Interviewer: The target is an exosome protein from Ignisphaera: MQSPESRKVTLSEVIISTLCHATENCSKVKQAILNLIPPHIAPSTHIAENTVRGFYGNLITVLEARFKGEEAYSVLKHVANLLSELDRRYVVNSLEIRYDPKANKVFIRIDKQGAYLGKPAVSEGDDTVKLVLSFSMLRSAEGVRKLLEEIFFGKGAQG

The starting minibinder is: DKMYKELKKEGLTKLEKLFLSGDDLKIKKVIKKLKKKYGKKRVKKLLKENSGIFNEYIYYVEQ

The predicted pose of the binder on its target:
């Protein structure tokens, strides 16, 4: 019989990404990403830049930071601590529209202005910072829900 | 391929606008509609030929 840990959903990667439009200040846009990263991790984080040309010729810079393993958990916990309890509950209660079972990923969008100001809020509008949460070991919507509940609302042994 | 030319005209504009918005849920819906109309193969080809913008959307075609 395999251990319970080998049968649980695991968070394997968190990607924080956003776009810097031709008319935007990319330094401010990078700060929106940096604010979602724990302060002890942020200084060593590389934000990848990939400039692409749109169909009509406009330049768009894709900004992306990737975190794996334990850093992925730390980043997601940091974002959870910045989000309001209402937003954390909203994400979990609307998981069916955020979880892609074929990819085993959850997509969460954060208001870009809020992220820049250090006060992130979940947004279903335009102009967002996207969190892509990749899960492994098991493809289970209920397992993903339980793991997100633990990260968003769980506390350590201390009260 | 006449259908692929039609797909390019319809699909590039729609998908680029949604790419700029970052709304993966809408992107997923548009890709599903395009797959129904033009077939999985043509949509995958479109995304791969324009992977600078659409690389992260390719897995939506496989769904």
């Amino acid at each position: 019989m395999q251990s319970p840990e080998s049968r649980k959903v695991t968070l394997s990667e968190v990607i924080i990404s956003t776009l810097c439009h031709a008319t935007e200040n990319c330094s401010k846009v990078k700060q929106a990403i940096l604010n979602l990263i724990p302060p002890h991790i942020a200084p060593s984080t590389h934000i990848a830049e990939n400039t692409v040309r749109g169909f009509y010729g406009n330049l768009i810079t894709v900004l992306e930071a990737r975190f794996k393993g334990e850093e992925a958990y730390s980043v997601l916990k940091h974002v959870a601590n910045l989000l309001s309890e209402l937003d954390r509950r909203y994400v979990v209660n609307s998981l069916e529209i955020r979880y892609d079972p074929k990819a085993n990923k959850v997509f969460i969008r954060i208001d870009k202005q809020g992220a820049y100001l250090g006060k992130p809020a979940v947004s279903e509008g335009d102009d967002t910072v996207k969190l892509v949460l990749s899960f492994s070991m098991l493809r289970s919507a209920e397992g993903v829900r339980k793991l997100l509940e633990e990260i968003f609302f769980g506390k350590g042994a201390q009260g | 391929d006449k259908m692929y030319k039609e797909l390019k005209k319809e699909g590039l504009t729609k998908l680029e606008k949604l790419f700029l918005s970052g709304d993966d849920l809408k992107i997923k819906k548009v890709i599903k509609k395009l797959k129904k109309k033009y077939g999985k193969k043509r949509v995958k080809k479109l995304l791969k030929e324009n992977s600078g913008i659409f690389n992260e959307y390719i897995y939506y075609v496989e769904q």

Designer: All structures and changes in binding here are computed predictions, with no laboratory measurement behind them.

Interviewer: The first mutant changes the binder's phenylalanine 19 to valine and glycine 22 to tryptophan. What happens?

Designer: Phe19 rests on target Leu19 and Ile60, while Gly22 only grazes target Arg109, Thr128 and Lys130. The mutant ranks worse than the starting design, which remains the running best. It has no reliable placement on the target, and neither mutation can be blamed separately.

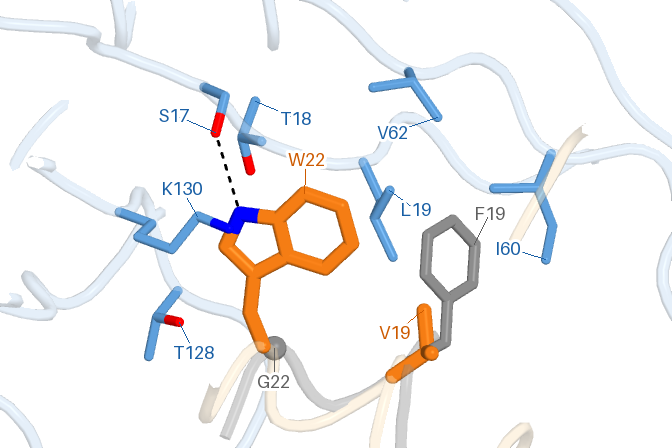
Phenylalanine 19 to valine and glycine 22 to tryptophan, with old side chains gray, new ones orange, and target residues including Leu19, Ile60 and Lys130 blue. Throughout, dashed lines are the polar contacts of just the one model drawn; only those that persist from model to model count as bonds in the text.

Interviewer: What about leucine 25 to methionine with isoleucine 53 to methionine?

Designer: Leu25 touches target Ile97, and Ile53 touches target Gly54. This pair scores far above the start and becomes the running best. Met25 keeps target Ile97 and adds Arg98, Tyr99, Asp100 and Phe107, while Met53 spans target Gly54 and Phe55. Binder Lys28 gains packing against target Asp100, though binder Glu56 loses its salt bridge to target Lys130. Flexible, unbranched methionines probably reach surface that the branched residues miss, but their individual shares are unknown.

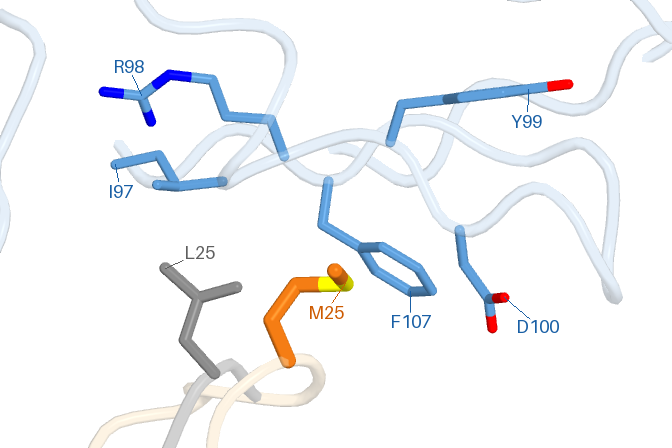
Leucine 25 to methionine, beside target Ile97, Arg98, Tyr99, Asp100 and Phe107.

Interviewer: And leucine 12 to methionine with glutamate 16 to phenylalanine?

Designer: Both original residues lean on target Phe55. Glu16 also hydrogen-bonds to that residue's backbone and touches target Gly54. The pair is predicted to be strongly deleterious, with no dependable bound arrangement. Phenylalanine's side chain cannot make that hydrogen bond, which may contribute.

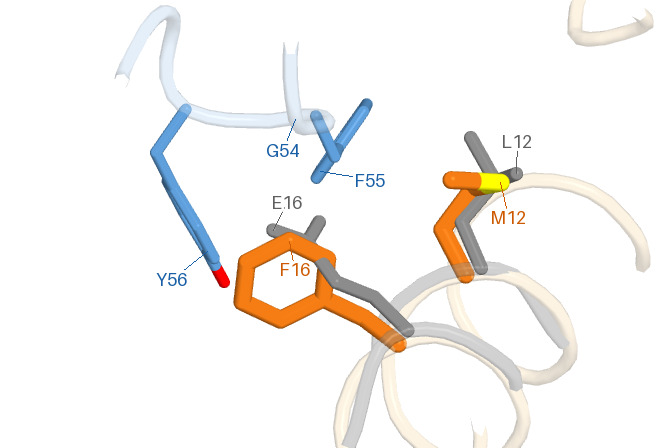
Leucine 12 to methionine and glutamate 16 to phenylalanine, overlaid on the earlier pose near target Gly54, Phe55 and Tyr56.

Interviewer: How does glutamate 16 to arginine do alone?

Designer: It replaces the same link to the target's Phe55 backbone, and it ranks far worse than the running best. Its placement is uncertain. Glutamate can accept a hydrogen bond from a backbone amide, whereas arginine's side chain is a donor, so the mismatch is a plausible cause.

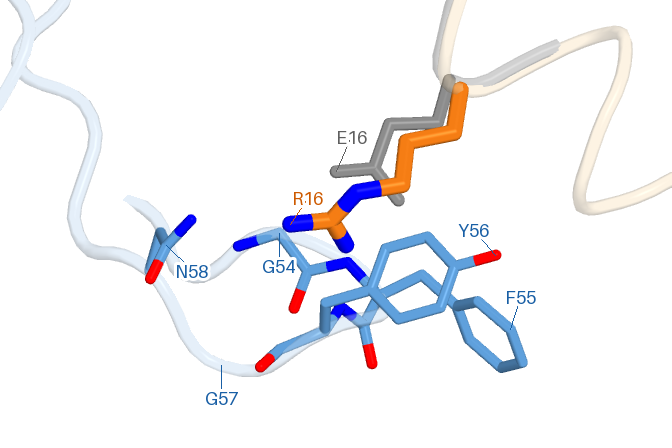
Glutamate 16 to arginine, overlaid on the earlier pose along target Gly54 through Asn58.

Interviewer: Next is leucine 12 to valine with methionine 25 to tyrosine.

Designer: Leu12 meets target Phe55, and Met25 lies across target Ile97 through Asp100 and Phe107. The mutant scores far below the running best and finds no convincing position. Valine may be too short, or tyrosine too rigid for the patch that methionine follows.

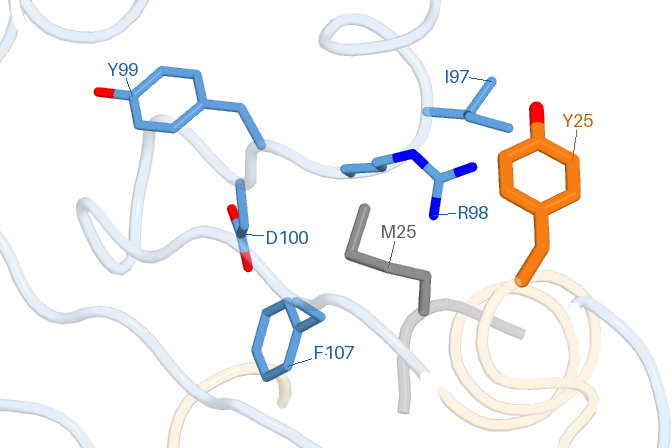
Methionine 25 to tyrosine, with target Ile97 through Asp100 and Phe107.

Interviewer: What does methionine 25 to alanine do by itself?

Designer: It trims the side chain on that same patch to a methyl group. The predicted effect is strongly deleterious, and the docking becomes unreliable. As a single mutation, it suggests that methionine's reach supplies important packing.

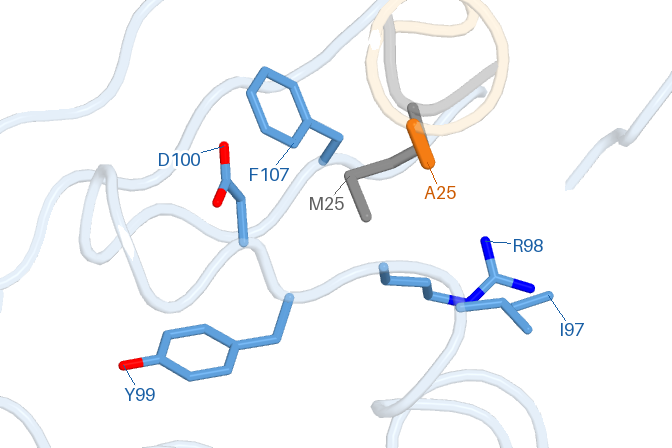
Methionine 25 to alanine, overlaid on the earlier pose by target Ile97, Tyr99 and Phe107.

Interviewer: How about serine 21 to tyrosine with glutamate 56 to arginine?

Designer: Ser21 sits against target Asp126, and its backbone hydrogen-bonds to target Arg109 and Thr128. Glu56 lies near a like charge, target Glu64. The pair ranks far worse, leaving no trustworthy contacts to read. Reversing the charge might ease repulsion, but tyrosine may crowd a spot where the binder's backbone comes close to the target.

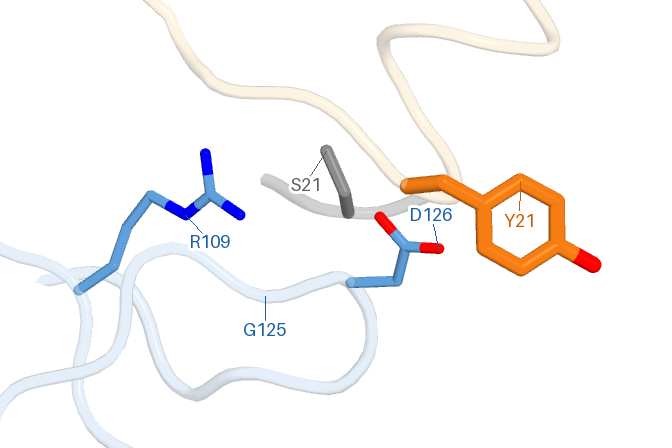
Serine 21 to tyrosine, near target Arg109, Gly125 and Asp126.

Interviewer: And glutamate 16 to methionine?

Designer: Glu16 offers both packing and a hydrogen bond at target Gly54 and Phe55. Methionine scores far below it, without a settled binding mode. The two are similar in length, so I infer that the carboxylate itself matters.

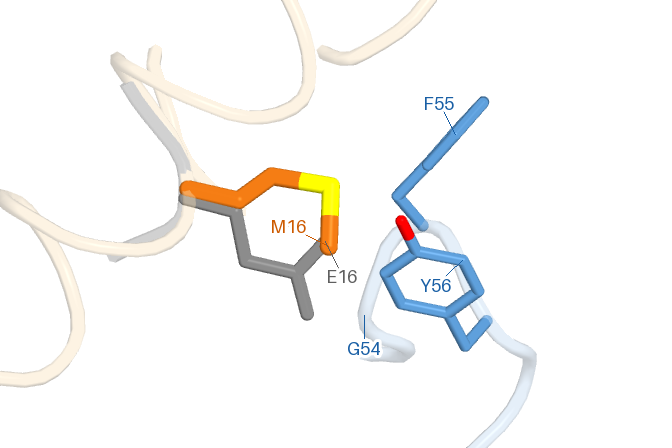
Glutamate 16 to methionine, overlaid on the earlier pose beside target Gly54, Phe55 and Tyr56.

Interviewer: What comes of leucine 20 to isoleucine with aspartate 23 to tyrosine?

Designer: Leu20 contacts target Ile60, and Asp23 forms a salt bridge with target Arg109. Together the mutations are predicted to be highly deleterious. Ile20 touches target Leu19 as well as Ile60, Tyr23 still lies against target Arg109, and binder Tyr60 reaches target Asp100. The salt bridge is gone, however, and the added packing probably cannot replace it.

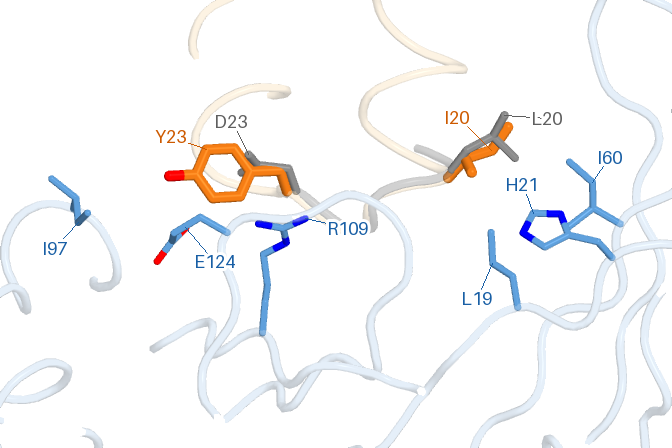
Leucine 20 to isoleucine and aspartate 23 to tyrosine, with target Leu19, Ile60 and Arg109.

Interviewer: Then phenylalanine 19 to leucine with serine 21 to arginine?

Designer: Phe19 covers target Leu19 and Ile60, while Ser21 nestles by target Arg109, Asp126 and Thr128. This mutant ranks far worse and cannot be placed with confidence. Arginine would bring bulk and positive charge close to target Arg109, and leucine offers less surface than a ring. Either could be responsible.

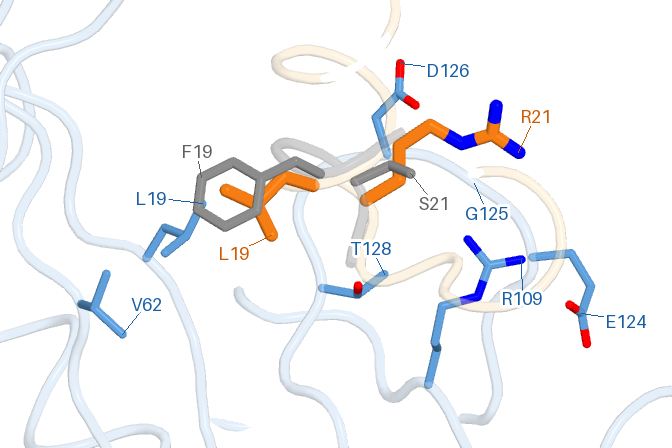
Phenylalanine 19 to leucine and serine 21 to arginine, near target Leu19, Val62, Arg109 and Asp126.

Interviewer: What about glutamate 16 to tryptophan with glycine 22 to tyrosine?

Designer: Glu16 holds the target's Phe55 backbone, while Gly22 makes only glancing contact. The mutant scores below the running best. Trp16 spreads over target Gly54, Phe55, Tyr56 and Ile60 without the hydrogen bond, and binder Leu20 loses target Ile60. Tyr22 reaches target Ser17, Thr18, Leu19 and Lys130. This new packing may explain why the drop is smaller than with the earlier Glu16 replacements.

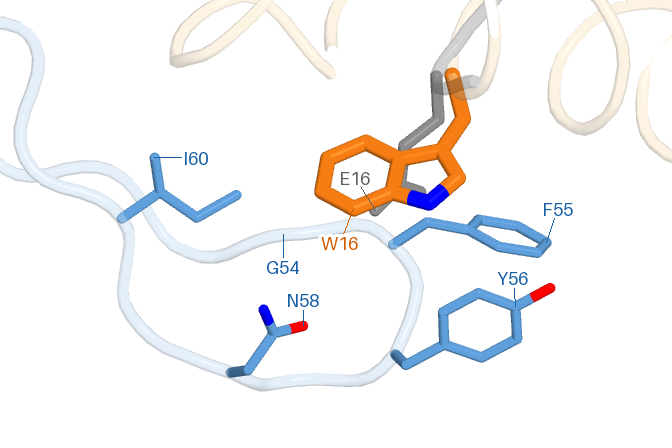
Glutamate 16 to tryptophan, beside target Gly54, Phe55, Tyr56 and Ile60.

Interviewer: And aspartate 23 to serine alone?

Designer: Asp23 pairs with target Arg109. The mutation is predicted to be strongly deleterious, and no clear docking emerges. Serine is polar but uncharged, which supports the idea that the salt bridge matters.

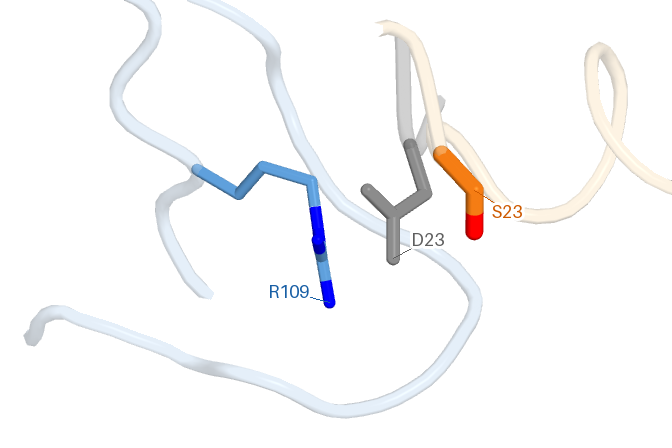
Aspartate 23 to serine, next to target Arg109.

Interviewer: How do leucine 12 to tryptophan and methionine 25 to tryptophan fare?

Designer: Leu12 rests on target Phe55, and Met25 on the patch around target Tyr99 and Phe107. The pair ranks far worse, with its position on the target unresolved. One or both large rings may simply not fit.

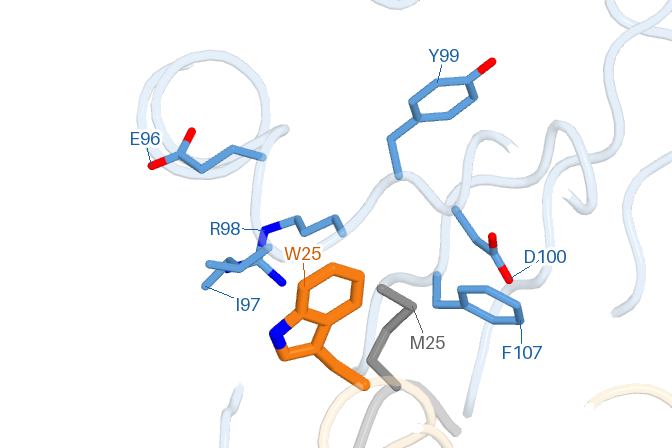
Methionine 25 to tryptophan, with target Glu96 through Asp100 and Phe107.

Interviewer: What about leucine 18 to alanine with glycine 22 to methionine?

Designer: Leu18 has no consistent target contact, and Gly22 just brushes target Arg109, Thr128 and Lys130. The mutant scores above the running best, so both mutations carry forward. Met22 settles against target Ser17, Thr18, Leu19 and Lys130, while Ala18 still has no steady partner. Binder Phe19 gains target Val62, and binder Asp24 loses its packing against target Lys130. Filling unused space at position 22 is the likelier explanation, though an effect of Ala18 cannot be excluded.

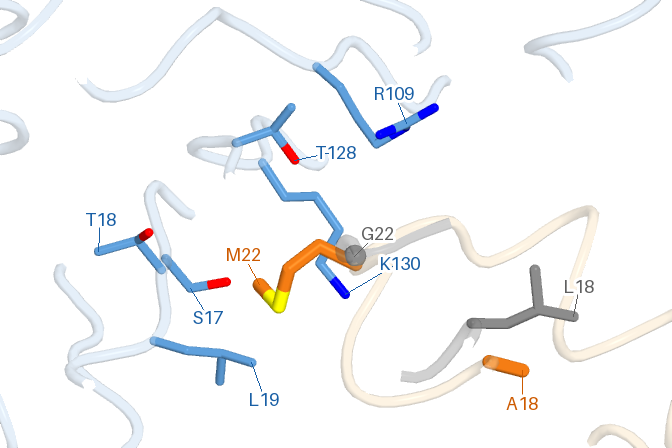
Leucine 18 to alanine and glycine 22 to methionine, with target Ser17, Thr18, Leu19 and Lys130.

Interviewer: And serine 21 to alanine?

Designer: In this design, Ser21 hydrogen-bonds through its backbone to target Arg109. The mutation is predicted to be beneficial and joins the running best. Ala21 keeps that bond and restores the backbone bond to target Thr128 and the contact with target Asp126. Binder Asp24 and Met53 regain packing with target Lys130 and Phe55, respectively. In exchange, binder Glu16 loses target Gly54, binder Phe19 loses target Val62, and binder Gln63 loses its hydrogen bond to target Asp100. A small, helix-favoring residue probably seats the backbone well, with no need for a hydroxyl.

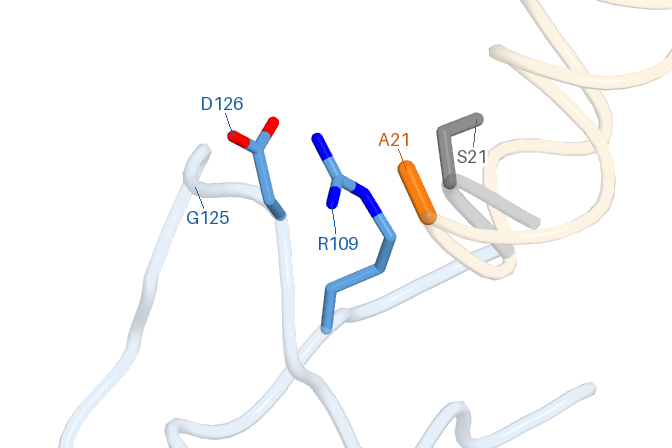
Serine 21 to alanine, near target Arg109, Gly125 and Asp126.

Interviewer: What happens with alanine 21 to valine and aspartate 23 to glutamate?

Designer: Ala21 fits against target Asp126 while bonding to Arg109 and Thr128, and Asp23 pairs with that same arginine. The mutant scores far below the running best and lacks a credible bound position. Valine's branching may crowd the site, or glutamate's extra length may misplace the charge.

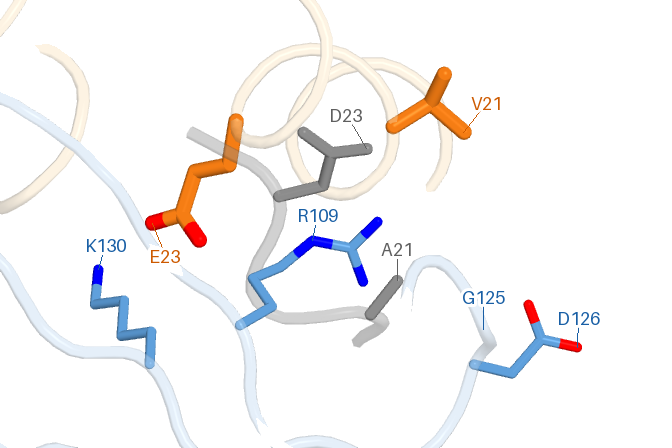
Alanine 21 to valine and aspartate 23 to glutamate, overlaid on the earlier pose by target Arg109, Asp126 and Lys130.

Interviewer: And phenylalanine 19 to arginine with methionine 25 to glutamate?

Designer: Phe19 now touches target Leu19, and Met25 covers target Arg98, Tyr99, Asp100 and Phe107. The pair ranks far worse, with no reliable interface. Both mutations put charge where nonpolar side chains pack, and Glu25 may also repel target Asp100.

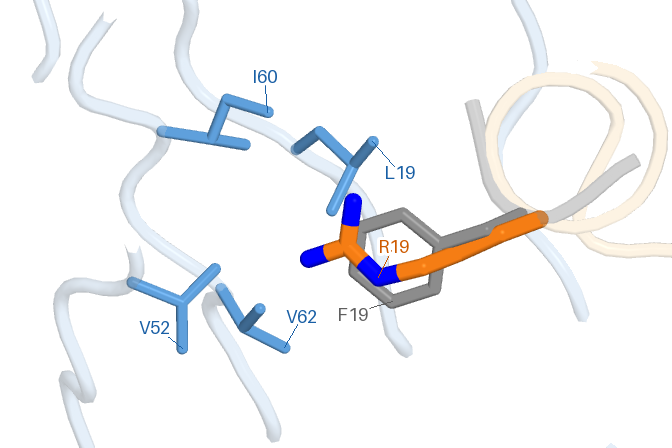
Phenylalanine 19 to arginine, overlaid on the earlier pose near target Leu19, Val52, Ile60 and Val62.

Interviewer: Which design is best overall?

Designer: The one carrying Ala18, Ala21, Met22, Met25 and Met53. It ranks far better than the start, and its interface is confidently predicted. Its sequence is: DKMYKELKKEGLTKLEKAFLAMDDMKIKKVIKKLKKKYGKKRVKKLLKENSGMFNEYIYYVEQ

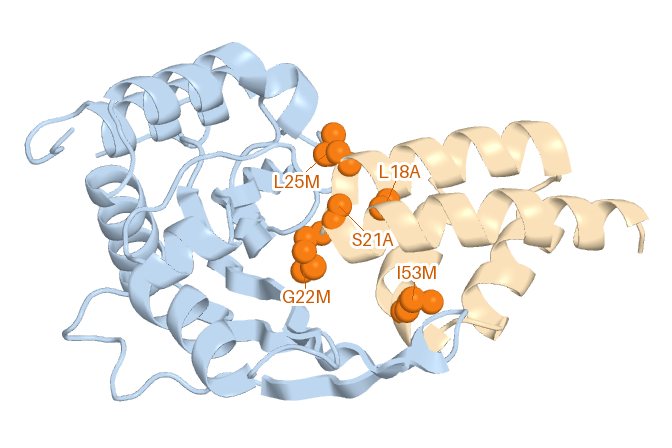
The whole final complex, with the target pale blue, the binder pale orange, and side chains that differ from the start as orange spheres.

Interviewer: So what does this target want from a binder?

Designer: The predictions favor flexible, nonpolar reach: Met25 across the target's Tyr99 and Phe107 patch, Met22 along target Ser17 through Leu19, and Met53 over target Val52, Gly54 and Phe55. Of these, only Met25 is supported by a single mutation. They also favor a small residue at binder position 21, preferably alanine, whose backbone meets target Arg109 and Thr128.

Two acidic binder residues appear central, Glu16 for the target's Phe55 backbone and Asp23 for target Arg109. Binder Asp24 and Glu56 add modelled salt bridges to target Lys130, and binder Lys28 adds one to target Asp100. The predictions favor keeping binder Leu12, Phe19 and Leu20 against target Phe55, Leu19 and Ile60, although those positions change only in paired mutations.

They argue against removing either central carboxylate or shrinking Met25. Less certainly, they also disfavor enlarging position 21, placing rings or charge at position 25, and lengthening Asp23.